User: The target is Carboxymuconolactone decarboxylase-like domain-containing protein.

Target sequence: MQARLNYYAIAPDAAKIMMEFEKYIKSTNLDATLLELVKTRASQINGCAFCLDMHTKDARANGETEQRLYALNAWRETDFYTEQERAALALAEAITQISVNPVSDELYHAVRKHFNEKDFVDLVYAINAINSWNRLAITMRAIPGKYQPAKK

Starting minibinder sequence: NESRAEAREQSVRLIISLVEDDFDADSIYNAAFMQEDPLGIDPDELKELLNGTEPSDEERAERVVRSWARREGVDPELAQRLIEAIKRYRRRR

Co-folded model of the target and the binder:
């Protein structure tokens, strides 16, 4: 499969704006492990191979286990995740599939038990960010496999 | 070619702005990696320059950036801006 347009090179100002958004999300109180799970799960649903390659590598580099990543698409059938992580995953699925799955009052209230007002809004922004990246990478057929996370 | 030179200048300006705005080295690496063709700088080498901890790494950054700028025809003013951005980046670390 051949890549299409190089969106970083063609529209670098837009790329930087999205990167500023990621910098904001990194500065929030949201747990980095939780964020990688959310990013990976959204990328699974959207079928973004480039983003799956990146975020599973980043998660592993940050201490995430293979089993939590392998079982992630079936997270409801496991006890591998905290209650807060499970709430975030449920929200990530609903928002990622928002055209066919509403964010019901029941879901909203269940998730708010684990996230205060600020953290909940930040979580929604984080979910929006990964979905936006997924759409770019999928549309432009970004090539997975070469990304390597930085050493700490 | 004019369109390639324009793309390269835009790519260089993105990298400079990311370094100046203190983005983490992984983010800068990824941006350089994604811009591959028009940028012409090795993303791994750029990341090494950003993470360098020894005084000699500043001299290496100058040599690498000036060599790259001459090779790719990058505006010397932009090359100098990148050098200074890398030096300030390292000092903040």
């Amino acid at each position: 499969m051949q890549a299409r347009l190089n969106y970083y090179a063609i529209a670098p100002d837009a790329a930087k704006i999205m990167m500023e958004f990621e910098k904001y999300i990194k500065s929030t109180n949201l747990d980095a492990t939780l964020l990688e799970l959310v990013k990976t799960r959204a990328s699974q649903i959207n079928g973004c191979a480039f983003c799956l390659d990146m975020h599973t590598k980043d998660a592993r580099a940050n201490g995430e286990t293979e089993q939590r990543l392998y079982a992630l698409n079936a997270w409801r059938e496991t006890d591998f995740y905290t209650e807060q992580e499970r709430a975030a995953l449920a929200l990530a699925e609903a928002i990622t599939q928002i055209s066919v799955n509403p964010v019901s009052d029941e879901l909203y209230h269940a998730v708010r038990k684990h996230f205060n007002e600020k953290d909940f809004v930040d979580l929604v922004y984080a979910i929006n960010a990964i979905n936006s990246w997924n759409r770019l990478a999928i549309t432009m057929r970004a090539i997975p496999g070469k990304y390597q996370p930085a050493k700490k | 070619n004019e369109s390639r030179a324009e793309a390269r200048e835009q790519s260089v300006r993105l990298i400079i702005s990311l370094v100046e705005d203190d983005f983490d080295a992984d983010s800068i690496y990824n941006a350089a990696f994604m811009q591959e063709d028009p940028l012409g700088i090795d993303p791994d080498e750029l990341k090494e320059l950003l993470n360098g901890t020894e005084p000699s790494d500043e001299e290496r950054a100058e040599r690498v950036v000036r060599s790259w700028a001459r090779r790719e025809g990058v505006d010397p003013e932009l090359a100098q801006r990148l050098i200074e951005a890398i030096k300030r980046y390292r000092r903040r670390r």

Expert: All structures and binding effects here come from computation, not measurement.

User: Where does a candidate with the binder swap A7→L stand relative to the starting design?

Expert: Ahead of it in predicted binding. In the binder's first helix, A7 has no steady contact with the target, whereas L7 rests against target A9 and I10. The longer side chain probably reaches a nonpolar patch that alanine cannot. Binder F33 also gains contact with target F50. A7→L enters the baseline, the best design so far.

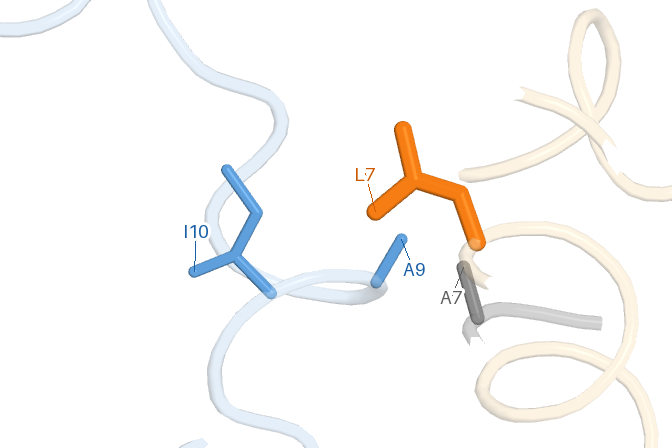
A7→L beside target A9 and I10, with the old side chain gray, the new one orange and target residues blue. Only one of the repeated predictions is pictured each time, with dashes for its possible hydrogen bonds; the text follows the consensus of the predictions, so the two can differ.

User: Does L14→Y + D21→N tend to improve or spoil binding?

Expert: It is predicted to spoil it badly. In the first helix, L14 lies against target P12 and K16. Binder D21 forms a salt bridge with target K16 and a backbone hydrogen bond to K23, though it sits near the like charge of E20. The candidate cannot be placed confidently on the target, so its new contacts are unknown, and neither swap can be blamed alone. The baseline stays.

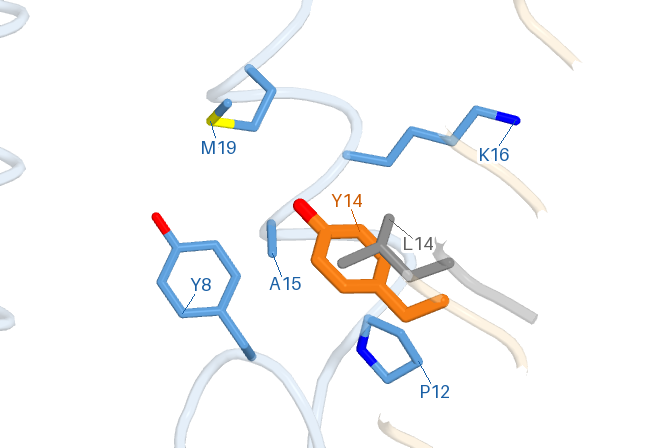
L14→Y with target Y8, P12, A15, K16 and M19.

User: After L14→E alone, does the binder hold the target more or less avidly?

Expert: Far less avidly, the predictions suggest. Again no reliable bound arrangement emerges. Leucine's fit against target P12 and K16 may depend on its shape and nonpolar character, and burying a charge there would be costly. The tyrosine candidate is consistent with that reading, though it carries a second swap. L14 stays.

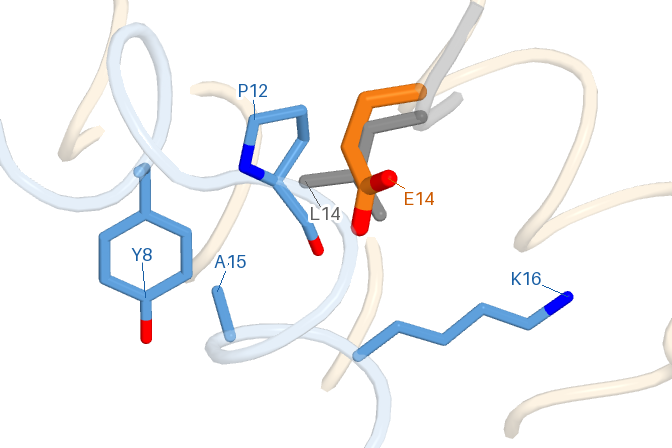
L14→E with target Y8, P12, A15 and K16.

User: With R81→E, would the complex be more or less stable?

Expert: About equally stable, as modelled. Neither side chain at this fifth-helix position keeps contact with the target, which may be why reversing the charge matters little. Binder L18 picks up contact with target K16 without evident benefit, and the swap is dropped.

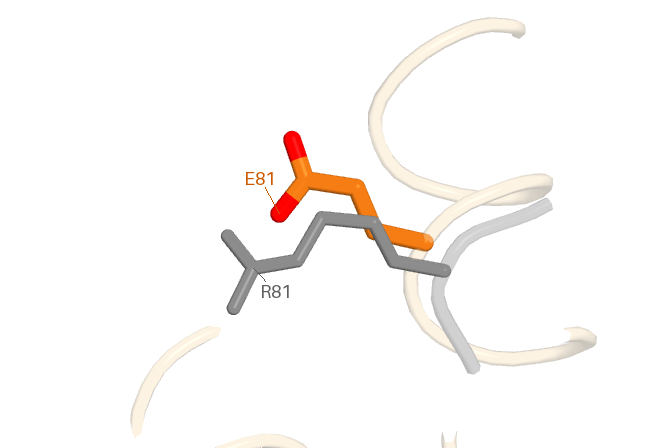
R81→E, with no target residue close enough to draw.

User: What happens to affinity when D22→T is introduced?

Expert: Predicted affinity falls. Both side chains at this loop position only graze target K23, so local contacts do not explain it. Elsewhere, binder L7, S27 and F33 lose their respective contacts with target I10, K26 and F50, while binder Q10 and L14 gain contacts with target A9 and Y8. Aspartate may help shape the loop and thereby seat the binder. D22 stays.

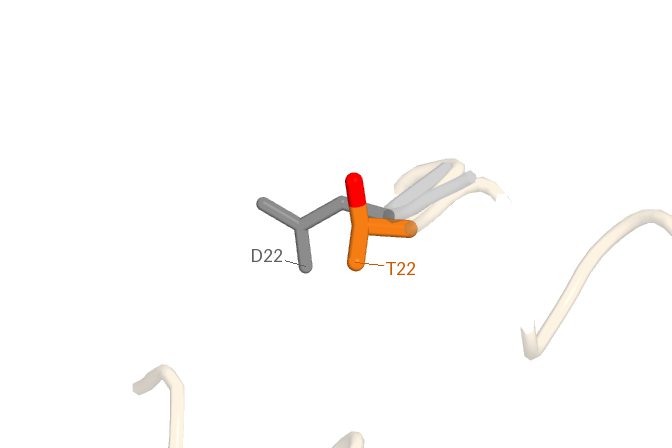
D22→T, with no target residue near enough to show.

User: How does P38→I stack up against the baseline?

Expert: Ahead of it on computed binding. In the second helix, P38 only brushes target N6 and A9, whereas I38 settles against N6. Binder A31 also gains contact with target Y8. Isoleucine offers more packing surface, and removing proline may relax the helix. The swap is carried forward.

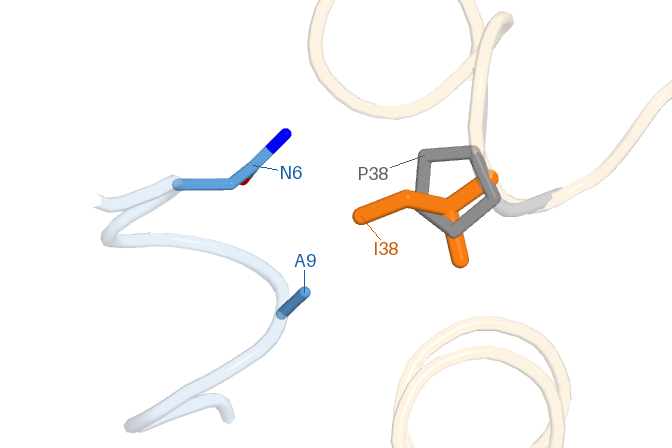
P38→I with target N6 and A9.

User: Where does E2→L stand relative to the baseline?

Expert: It is predicted to bind better. Neither glutamate nor leucine at this loop position holds a steady target contact in this comparison, so the contacts leave the gain unexplained. The baseline takes on L2.

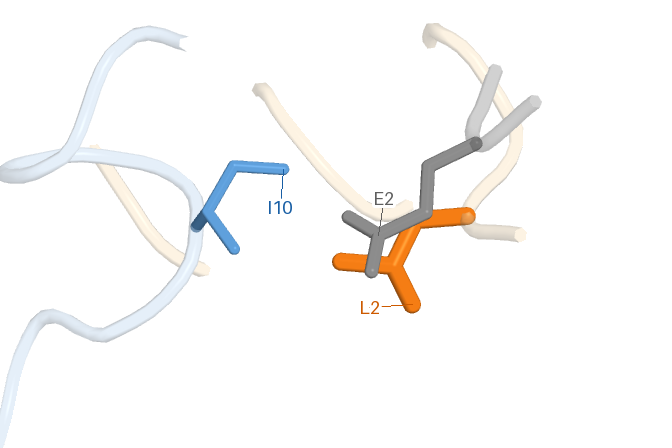
E2→L with target I10.

User: Does Q10→N tend to improve or spoil binding?

Expert: It tends to improve it in the predictions. In the first helix, Q10 hydrogen-bonds to the backbone of target A9 and I10 and leans on P12. Binder N10 keeps the A9 bond and the P12 contact but gives up the bond to I10. The shorter amide may fit with less strain or lose less freedom on binding. The swap is kept.

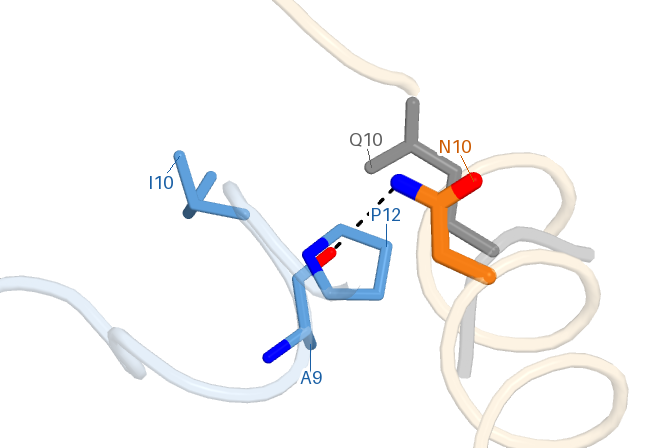
Q10→N with target A9, I10 and P12.

User: After K47→G, is binding more or less avid?

Expert: Apparently neither; modelled binding looks about the same. In the third helix, K47 touches target A150 and hydrogen-bonds to the backbone of K151. Glycine loses these contacts, suggesting that they contribute little on balance, perhaps because they involve the target's terminal loop. The baseline keeps K47.

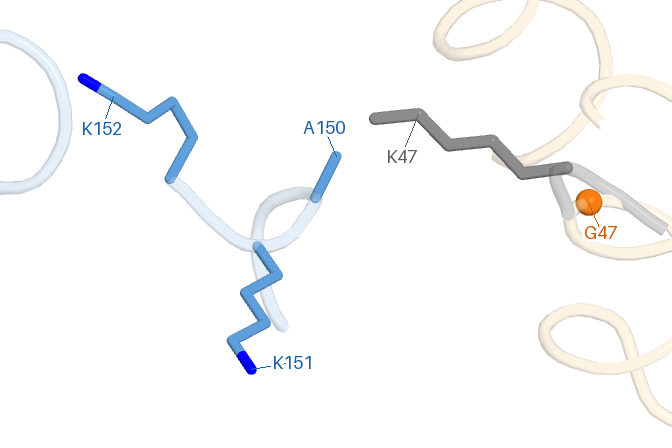
K47→G with target A150, K151 and K152.

User: Would D24→Q make the complex more or less stable?

Expert: It is expected to be about equally stable. Binder loop residue D24 forms a salt bridge with target K26, which glutamine scarcely reaches. The bridge may be worth little because water competes for both charges. The swap is not kept.

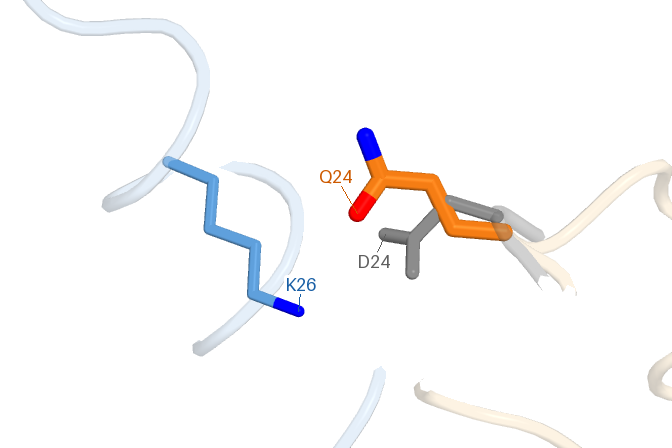
D24→Q with target K26.

User: What happens to affinity with D24→W + Y29→W?

Expert: Computed affinity holds steady. Binder W24 trades the salt bridge for packing against target K23 and K26. In the second helix, Y29 hydrogen-bonds to the backbone of target Q148 and touches A150, whereas W29 lies against target Y147 and A150 without that bond. Binder S27 also loses its hydrogen bond to target K26. New packing may offset the lost polar contacts, though the swaps' separate effects are unknown. Neither is carried forward.

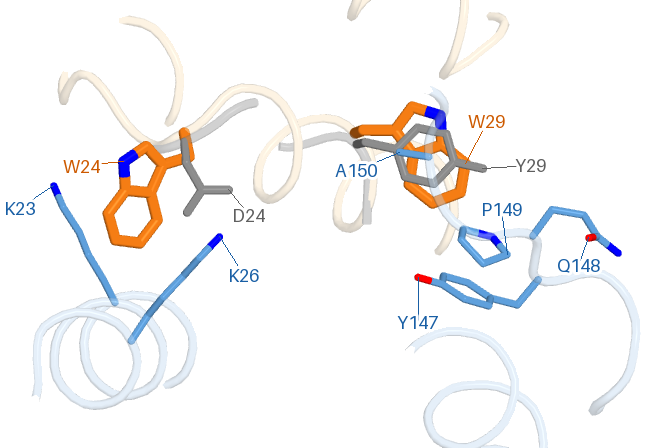
D24→W + Y29→W with target K23, K26, Y147, Q148, P149 and A150.

User: How does S27→D compare with the baseline?

Expert: Roughly level in predicted binding. This second-helix position exchanges a hydrogen bond to target K26 for a salt bridge with it. Binder D24 already pairs with that lysine, so another negative charge may add little. S27 stays.

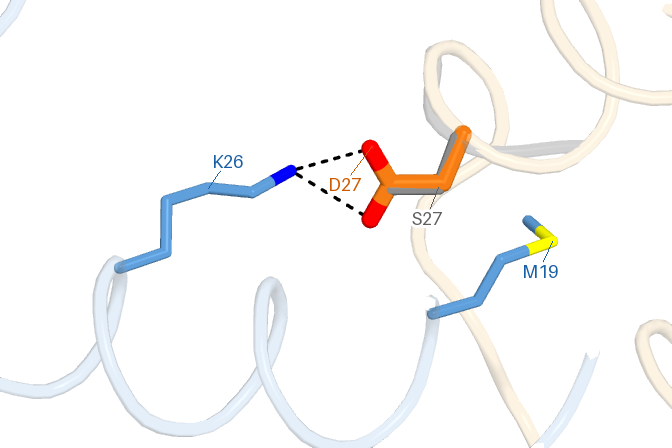
S27→D with target M19 and K26.

User: Where does the S17→A candidate stand?

Expert: Level with the baseline, by prediction. In the first helix, S17 both hydrogen-bonds to target K16 and rests against it. Alanine keeps only the packing, so the hydroxyl appears dispensable. The baseline is unchanged.

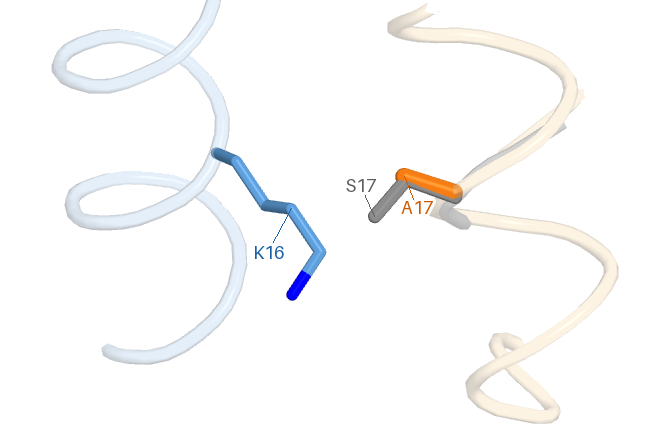
S17→A with target K16.

User: Does N10→L improve or spoil binding?

Expert: It is predicted to spoil it severely. Leucine still touches target P12, but its side chain cannot make asparagine's hydrogen bond to the backbone of A9. Binder L14 also loses contact with target Y8. Glutamine and asparagine both make the A9 bond, so this spot seems to need a polar partner, with the shorter one preferred. N10 stays.

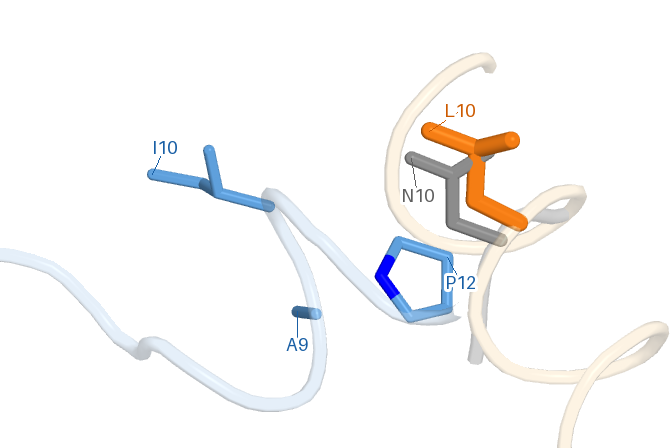
N10→L with target A9, I10 and P12.

User: After Q35→M + K47→Y, does the binder bind more or less avidly?

Expert: More avidly, as modelled. In the second helix, Q35 contacts target Y8, while M35 spans Y8 and A9, a surface that plausibly suits a flexible nonpolar chain. Binder Y47 keeps lysine's contact with target A150 but loses the backbone bond to K151, and binder Y29 gains contact with target P149. Neither swap is tested alone, so the credit cannot be assigned. Both are kept.

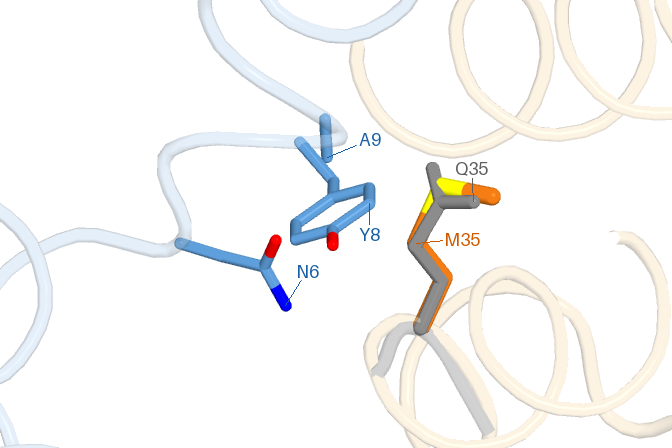
Q35→M with target N6, Y8 and A9.

User: Which design is best overall, and what does this target want from a binder?

Expert: The best carries E2→L + A7→L + Q10→N + Q35→M + P38→I + K47→Y, and is predicted to bind far better than the start, with a confidently modelled interface.

Its sequence: NLSRAELRENSVRLIISLVEDDFDADSIYNAAFMMEDILGIDPDELYELLNGTEPSDEERAERVVRSWARREGVDPELAQRLIEAIKRYRRRR

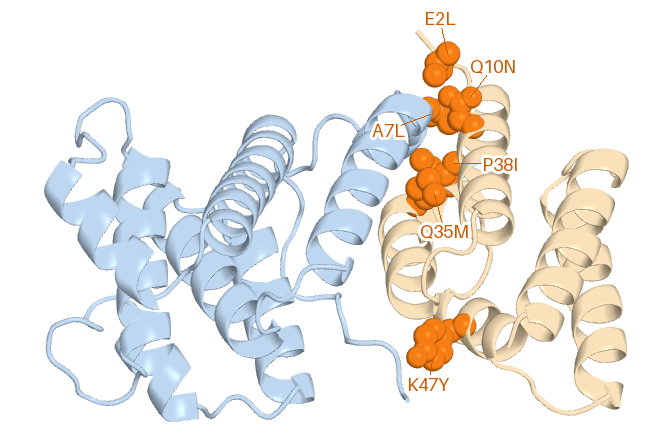
The whole final complex, with the target pale blue, the binder pale orange and side chains that differ from the start as orange spheres.

The predictions favor nonpolar side chains over the target's stretch from N6 to P12: binder L7 against A9 and I10, L14 against Y8 and P12 as well as K16, and I38 against N6. Binder L2 also helps, and touches target I10 in the final model. Binder M35 and Y47 are supported only as a pair. Amid this packing, binder position 10 does best with a short amide that bonds to the backbone of target A9.

Binder L18, F23 and A31 cover target M19, and binder F33 and M34 meet target F50, though no candidate tests those positions. The polar contacts of binder S17, D24, S27 and K47 tolerate the changes tried, and neither an extra salt bridge to target K26 nor the paired tryptophans bring a predicted gain. The predictions argue against glutamate at binder position 14, the combination L14→Y + D21→N, leucine at position 10, and threonine in place of D22, even though that loop residue hardly meets the target.